An exposed β-strand edge beside a helix poses a mixed chemical problem: a partner meets backbone groups that can form hydrogen bonds, aliphatic side chains and charged residues, all within a small area. Such a site on hydrogenase maturation factor HypA from Thermomicrobium roseum was the target of a 94-residue minibinder. All structures and binding effects described here were inferred by computation, not observed in experiments.

Target sequence: MHELSVALSLIDALTESLGTHPDVRIEVIHLKIGPLSGVIEPALRSAFEIAAVGTIAEGAILAIQVPPIVLRCEECGQETNLSGADVMDNRDGLGSWISWLPPACPACGAAALTVVGGRELELVAAEVRRG

Starting binder sequence: QLEIELSDEDAKILKSLGVEFKVSILPDGRVKIEIYDKNGKLPSSFTLSGSSDDDDWTIIIFAYKPPDSSKRYLFILEIDKKEKKATVTILPQQ

Modelled complex:
């Protein structure tokens, strides 16, 4: 249900943005979906296929990028990436992955790391053609 | 490089964001979009399909979030490959 709502909102936003363009079809939708976004990629793909039927997005390909979890040191500003594959299932929430957080900045040693990336759920771009 | 066309209102939005972009068509027909931030970086670059040489039109929608801003914007580019022009519309988002 969450993924279906996301798919419907995405299609509605793109359709509204293209409202003055006759006979267009969306071919590719580029998304950025972080490991901490709460969205399950296979579920989103299935929901999108259903939601897109009869719309200008029918048959469009979802090109999904999975950015890393990014930690920033508040003392020195150094950023450290964690692979999404190194963390727990996103469906369990943020608490499941905290045990894998490094305790200190690898550059300066300060215990001042914060999460600044990995929660993305964003439209990046859409490729649209005349029909 | 394509000539960029936009309304006076949208030009003011670009100026307030400190953003410029360049749009070009690569030798293989793909569309390259480069976004330059006046804070000294090339924050975004897209190379998108734009695939058919037979099309007079390609439309690309992309999202942009300025650094240090809570605002998001959709940029709608209507690319006319024959005329070598890109008409740009900017839509603010929540």
């Amino acid at each position: 249900m969450h993924e279906l709502s996301v798919a419907l909102s995405l299609i509605d936003a793109l359709t509204e943005s293209l409202g003055t363009h006759p006979d267009v079809r969306i071919e590719v939708i580029h998304l950025k979906i972080g490991p901490l976004s709460g969205v399950i990629e296979p579920a989103l793909r299935s929901a999108f296929e259903i939601a897109a039927v009869g719309t200008i997005a029918e048959g469009a390909i979802l090109a999904i990028q999975v950015p890393p979890i990014v930690l920033r040191c508040e003392e020195c500003g150094q950023e450290t990436n964690l692979s999404g594959a190194d963390v727990m299932d996103n469906r369990d929430g943020l608490g499941s992955w905290i045990s894998w957080l490094p305790p200190a900045c690898p550059a300066c040693g300060a215990a001042a790391l914060t999460v600044v990336g990995g929660r993305e759920l964003e439209l990046v771009a859409a490729e649209v053609r005349r029909g | 490089q394509l000539e960029i066309e936009l309304s006076d209102e949208d030009a003011k939005i670009l100026k307030s964001l400190g953003v410029e972009f360049k749009v070009s068509i690569l030798p293989d027909g793909r569309v390259k979009i480069e976004i330059y931030d006046k804070n000294g970086k090339l924050p975004s670059s897209f190379t998108l399909s734009g695939s058919s040489d037979d099309d007079d039109w390609t439309i690309i929608i992309f999202a942009y979030k300025p650094p240090d801003s809570s605002k998001r914007y959709l940029f709608i580019l209507e690319i006319d490959k024959k005329e070598k022009k890109a008409t740009v519309t900017i839509l603010p988002q929540q």

In the starting model, binder strand 5 paired with the target, with Ile59, Ile61 and Ala63 making backbone hydrogen bonds to target Val128, Ala126 and Val124, respectively. The preceding binder loop lay by target Glu127, and strand 6 faced target Ser17 and His21. Each design was made from and compared with the baseline, meaning the best design up to that point.

Ile61Glu replaced a strand 5 residue that rested against Leu18 of the target helix and paired with target Ala126. Computed against the baseline, the substitution was strongly negative for binding. No reliable pose was obtained. The likely cause was the cost of stripping water from a carboxylate in an aliphatic environment.

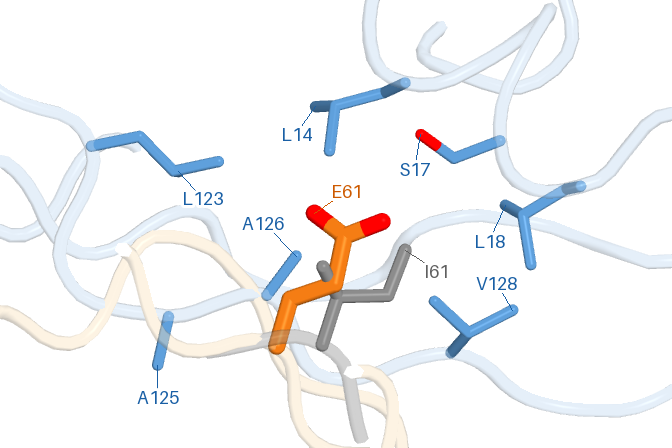
Ile61Glu laid onto the earlier design's pose, with the old side chain in gray, the new one in orange and target residues, including Leu14, Leu18 and Ala126, in blue. Throughout, dashed lines are the polar contacts of just the one model drawn; the description keeps to bonds found in a majority of the models.

Ile61Trp exchanged the same isoleucine, next to target Leu18, for an aromatic residue. It was evaluated for its effect on binding, and the prediction was unfavorable. The binder again could not be placed with confidence. Hydrophobicity alone appeared insufficient, perhaps because the rigid indole was too large for the space between helix and strand.

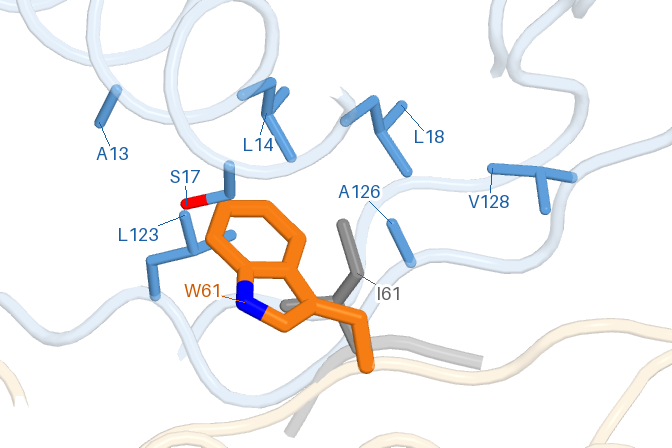
Ile61Trp with target Leu14, Ser17, Leu18 and Ala126.

Ser49Thr added a methyl group to a loop residue whose backbone was hydrogen-bonded to target Glu127. Predicted affinity stood level with that of the baseline. The threonine only grazed Glu127, while binder Glu78 gained a salt bridge with target Arg130. These changes may have offset each other, and the substitution was not kept.

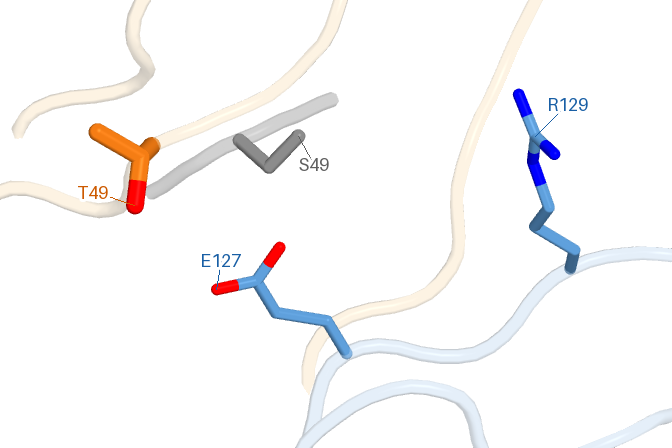
Ser49Thr with target Glu127 and Arg129.

Asp55Asn removed the charge from a loop residue in marginal contact with target Arg129. Next to the baseline, this design was predicted to bind about equally well. The asparagine made no persistent target contact, and elsewhere binder Arg72 packed against target Glu122 and formed a salt bridge with it. The aspartate's charge seemed to contribute little.

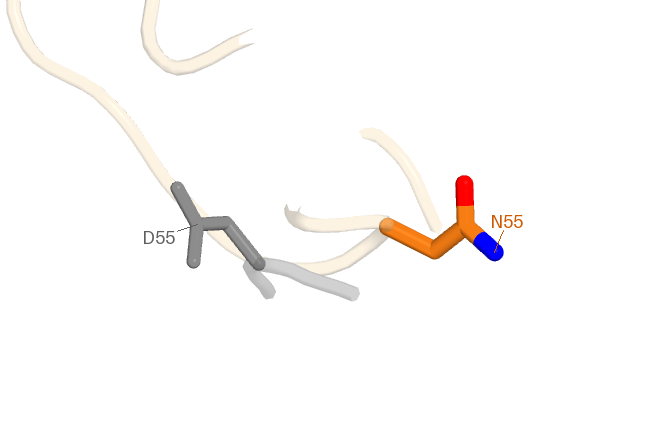
Asp55Asn, with the old binder laid onto the new pose and no target residue near enough to be drawn.

Asp55His put an imidazole in place of that same aspartate at the fringe of target Arg129. The computed outcome relative to the baseline was flat for binding. The histidine did pack against Arg129, but a contact in a peripheral loop was presumably worth little. Asp55 was retained.

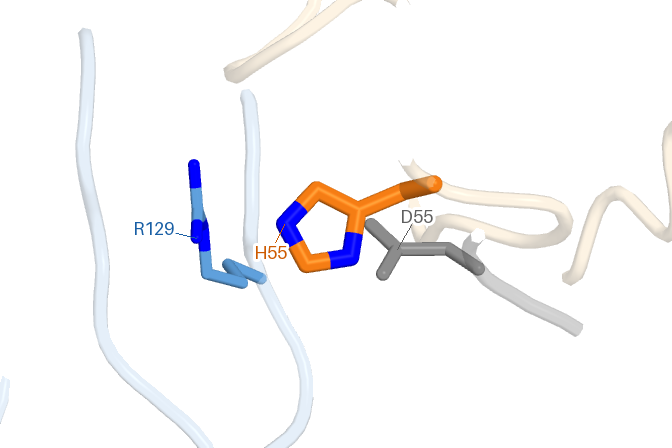
Asp55His with target Arg129.

Ile59Gln altered a strand 5 residue that lay against target His21 and Val128 and paired with the Val128 backbone. When its effect on binding was modelled, the call was strongly unfavorable. No dependable complex emerged. A polar amide probably could not replace the nonpolar contact with Val128 or recover the hydrogen bonds it would give up on leaving water.

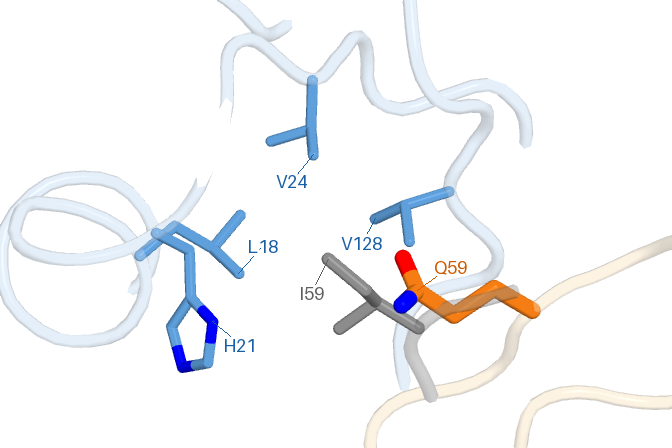
Ile59Gln with target Leu18, His21, Val24 and Val128.

Ser51Asp introduced a negative charge at a loop position that had no lasting contact with the target. Expected affinity remained about that of the baseline. The aspartate brushed target Glu27 and Arg129, so any attraction to the arginine may have been weak or cancelled by repulsion from the glutamate. The serine stayed.

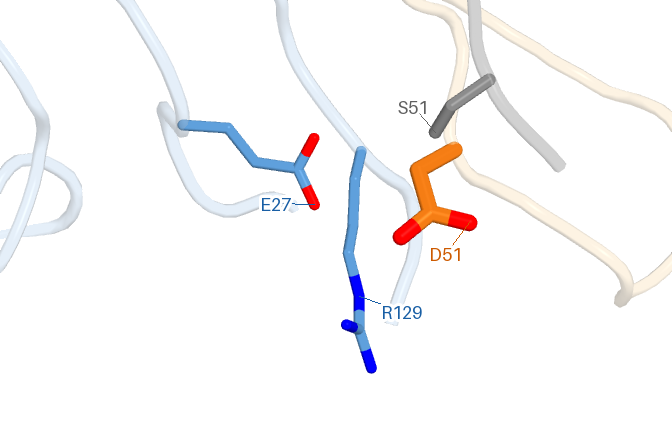
Ser51Asp with target Glu27 and Arg129.

Leu74Val shortened a strand 6 side chain that lightly touched target Ser17 and Leu123. Compared with the baseline, the design was predicted to bind worse. The valine kept a faint contact with Ser17 but no longer reached Leu123, and the backbone hydrogen bond between binder Ala63 and target Val124 was lost. Leucine may therefore have supported that end of the strand pairing.

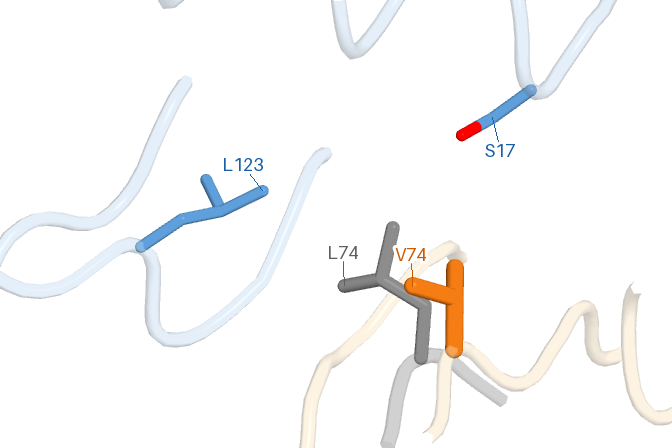
Leu74Val with target Ser17 and Leu123.

Ser49Val placed a branched hydrocarbon on the loop residue whose backbone bonded to target Glu127. Computed against the baseline, the result was sharply negative for binding. The model gave no trustworthy pose. Because threonine has nearly the same shape and had been tolerated, loss of the hydroxyl was a likelier explanation than branching.

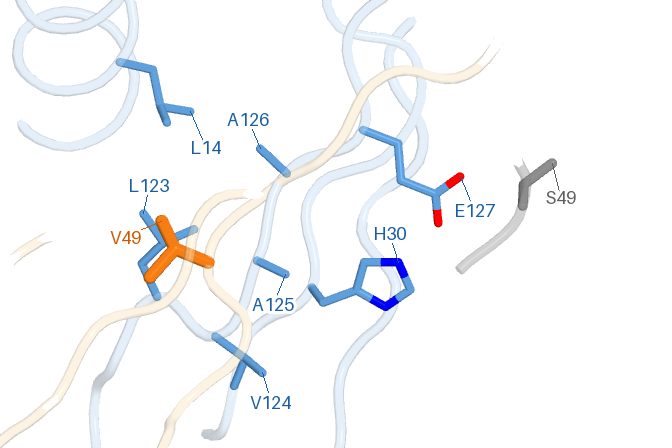
Ser49Val laid onto the earlier design's pose, with target residues including His30, Ala125 and Glu127.

Ile59Met substituted an unbranched thioether for the isoleucine that contacted target His21 and Val128. Its effect on binding was evaluated, and the prediction was favorable. The methionine preserved both contacts and the backbone pairing. Elsewhere, binder Phe46, Trp57 and Ile60 gained packing against target His30, Arg129 and Ala125, respectively, while binder Leu48 ceased to pack against His30 and binder Glu78 against His21. A flexible side chain that, unlike glutamine, remained nonpolar may have let the strand settle more comfortably. This design became the baseline.

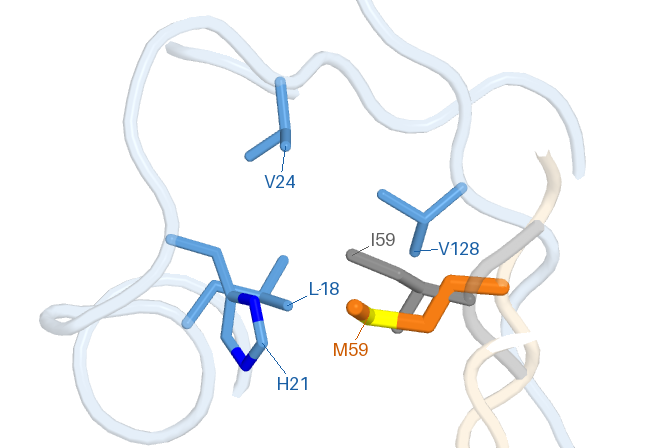
Ile59Met with target Leu18, His21, Val24 and Val128.

Pro43Ala removed a backbone constraint at a loop position with no consistent target contact. Modelled affinity stood level with that of the Met59 baseline. The alanine likewise stayed clear of the target, and binder Phe62 lost its packing against target Ala125 at no evident cost. The proline seemed unimportant to the interface and was left in place.

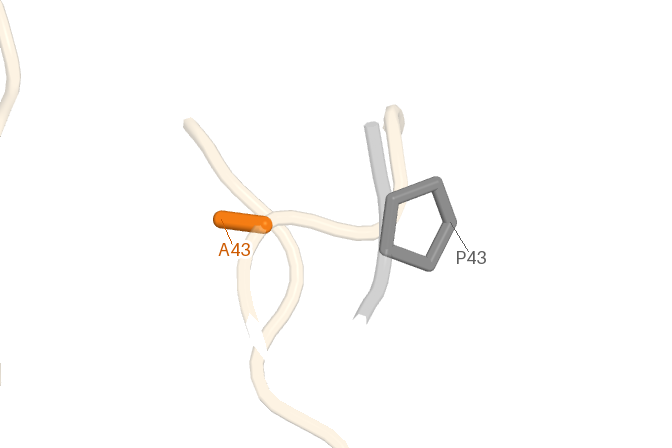
Pro43Ala, with no target residue close enough to be drawn.

Leu74Tyr enlarged the strand 6 residue that, in this baseline, just reached target Ser17. Next to the baseline, the design was expected to bind less well. The tyrosine held no stable target contact, although binder Thr58 gained a hydrogen bond to target Arg129. Together with the valine result, this suggested that leucine's size and shape mattered, possibly for packing within the binder.

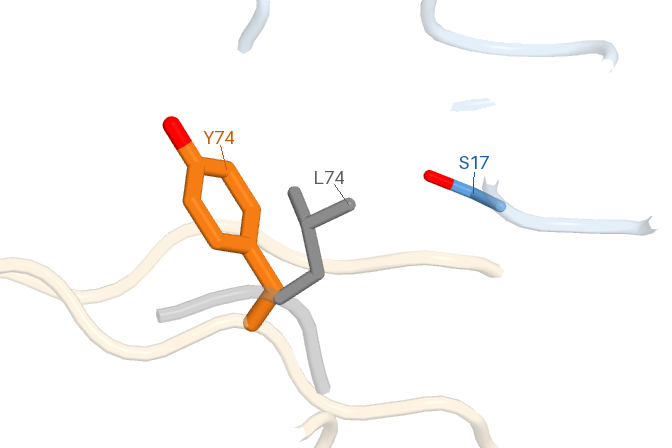
Leu74Tyr with target Ser17.

Ile61Arg brought a long, positively charged side chain to the position that packed against target Leu18 and paired with Ala126. The computed effect on binding, relative to the baseline, was strongly negative. No convincing pose was found. With both charges and a bulky aromatic disfavored, this position appeared to need a compact nonpolar residue.

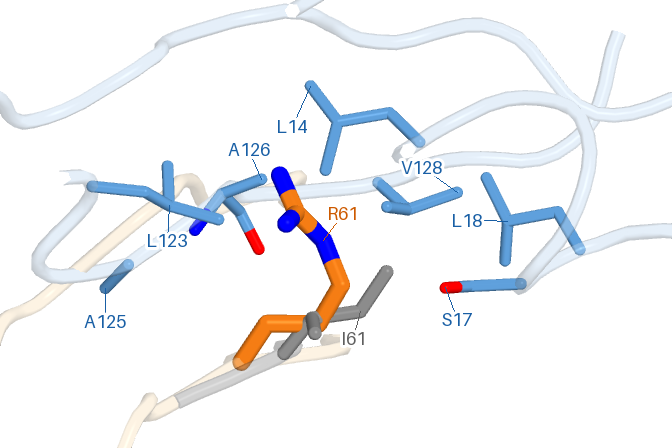
Ile61Arg laid onto the earlier design's pose, with target residues including Leu14, Leu18 and Ala126.

Leu48Ala trimmed a loop side chain that lay against target Glu127. On evaluation, the predicted effect on binding was strongly favorable. The alanine still packed against Glu127, while binder Ile60 and Phe62 lost their packing against target Ala125. The contacts did not explain the gain, though a smaller residue may have eased crowding beside the glutamate. The substitution was carried forward with Ile59Met as the new baseline.

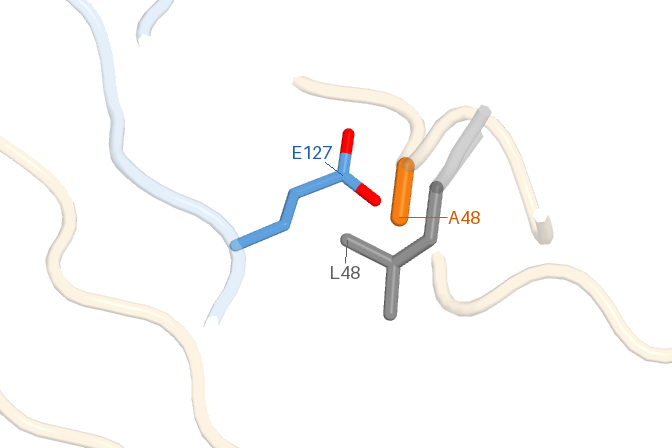
Leu48Ala with target Glu127.

Gly50Arg added a large cationic side chain where the loop glycine had skimmed target Glu127. Predicted affinity was on a par with that of the baseline. The arginine packed against target Glu27 and Val28 and made a backbone hydrogen bond to Glu127, and binder Thr58 bonded to the backbone of target Val128. The cost of ordering and desolvating arginine may have balanced these additions, and the glycine was kept.

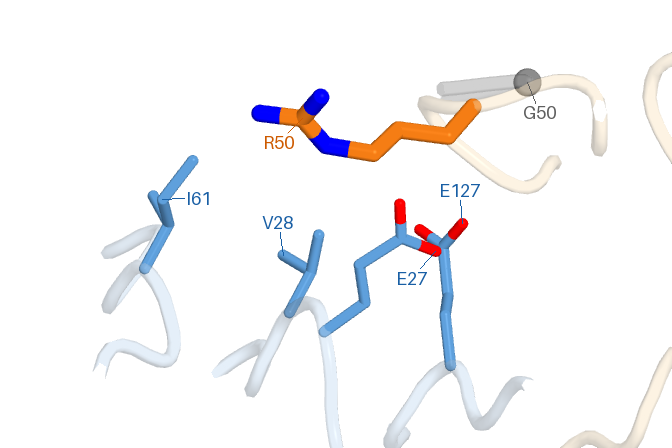
Gly50Arg with target residues including Glu27, Val28 and Glu127.

Ile60Thr made a strand 5 residue smaller and more polar where it had loosely touched target Ala125 and Ala126. Set beside the baseline, the design was predicted to bind worse. The threonine retained only a slight contact with Ala126. Binder Phe62 regained packing against Ala125, but binder Ile76 lost its packing against target Ser17. The isoleucine's nonpolar bulk may have helped to seat the sheet, and it was retained.

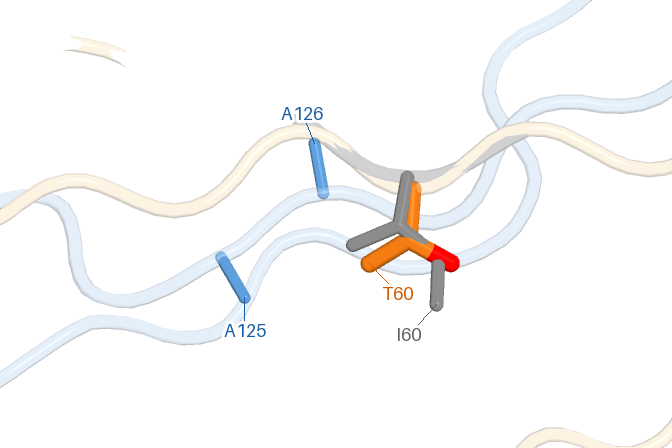
Ile60Thr with target Ala125 and Ala126.

The best design overall was Leu48Ala + Ile59Met, which was predicted to bind far better than the starting binder and had a confidently modelled interface.

Final binder sequence: QLEIELSDEDAKILKSLGVEFKVSILPDGRVKIEIYDKNGKLPSSFTASGSSDDDDWTMIIFAYKPPDSSKRYLFILEIDKKEKKATVTILPQQ

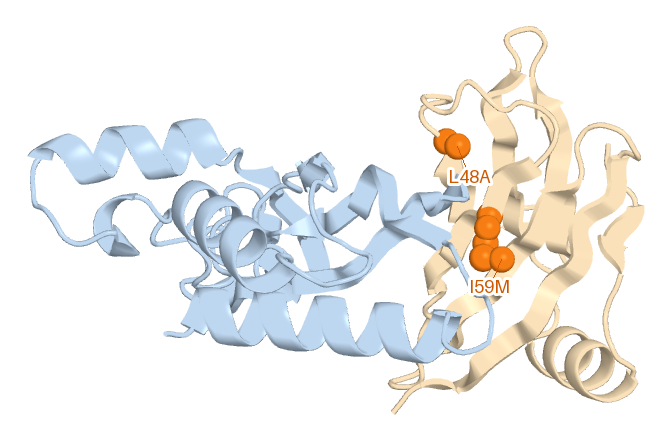
The whole final complex, with the target in pale blue, the binder in pale orange and the side chains changed by Leu48Ala + Ile59Met as orange spheres.

Taken together, the predictions favored a binder that paired its backbone at positions 59, 61 and 63 with target Val128, Ala126 and Val124 and presented nonpolar side chains along that strand. Isoleucine was preferred at 61, where it finally packed against target Leu14, Leu18 and Ala126, and methionine at 59, against target His21 and Val128. Around them, binder Ala63 met target Leu123, Trp57 lay along target Arg129 and Arg130, Phe46 covered target His30, Ala125 and Glu127, and Ile76 and Leu91 met target Ser17, although none of these binder positions was varied. In the binder loop beside target Glu127, the models favored a small residue at 48 and a hydroxyl at 49, with Ser49 hydrogen-bonding to that glutamate and Ser51 to target Glu27 in the final complex.

The predictions argued against charge or a bulky aromatic at binder position 61, polar replacements at 59 or 60, valine at 49, and either shrinking or enlarging Leu74. Residues with little direct contact, such as binder Ile60 and Leu74, were thus worth preserving, whereas added contacts from loop positions 50 and 55 brought no predicted gain in affinity.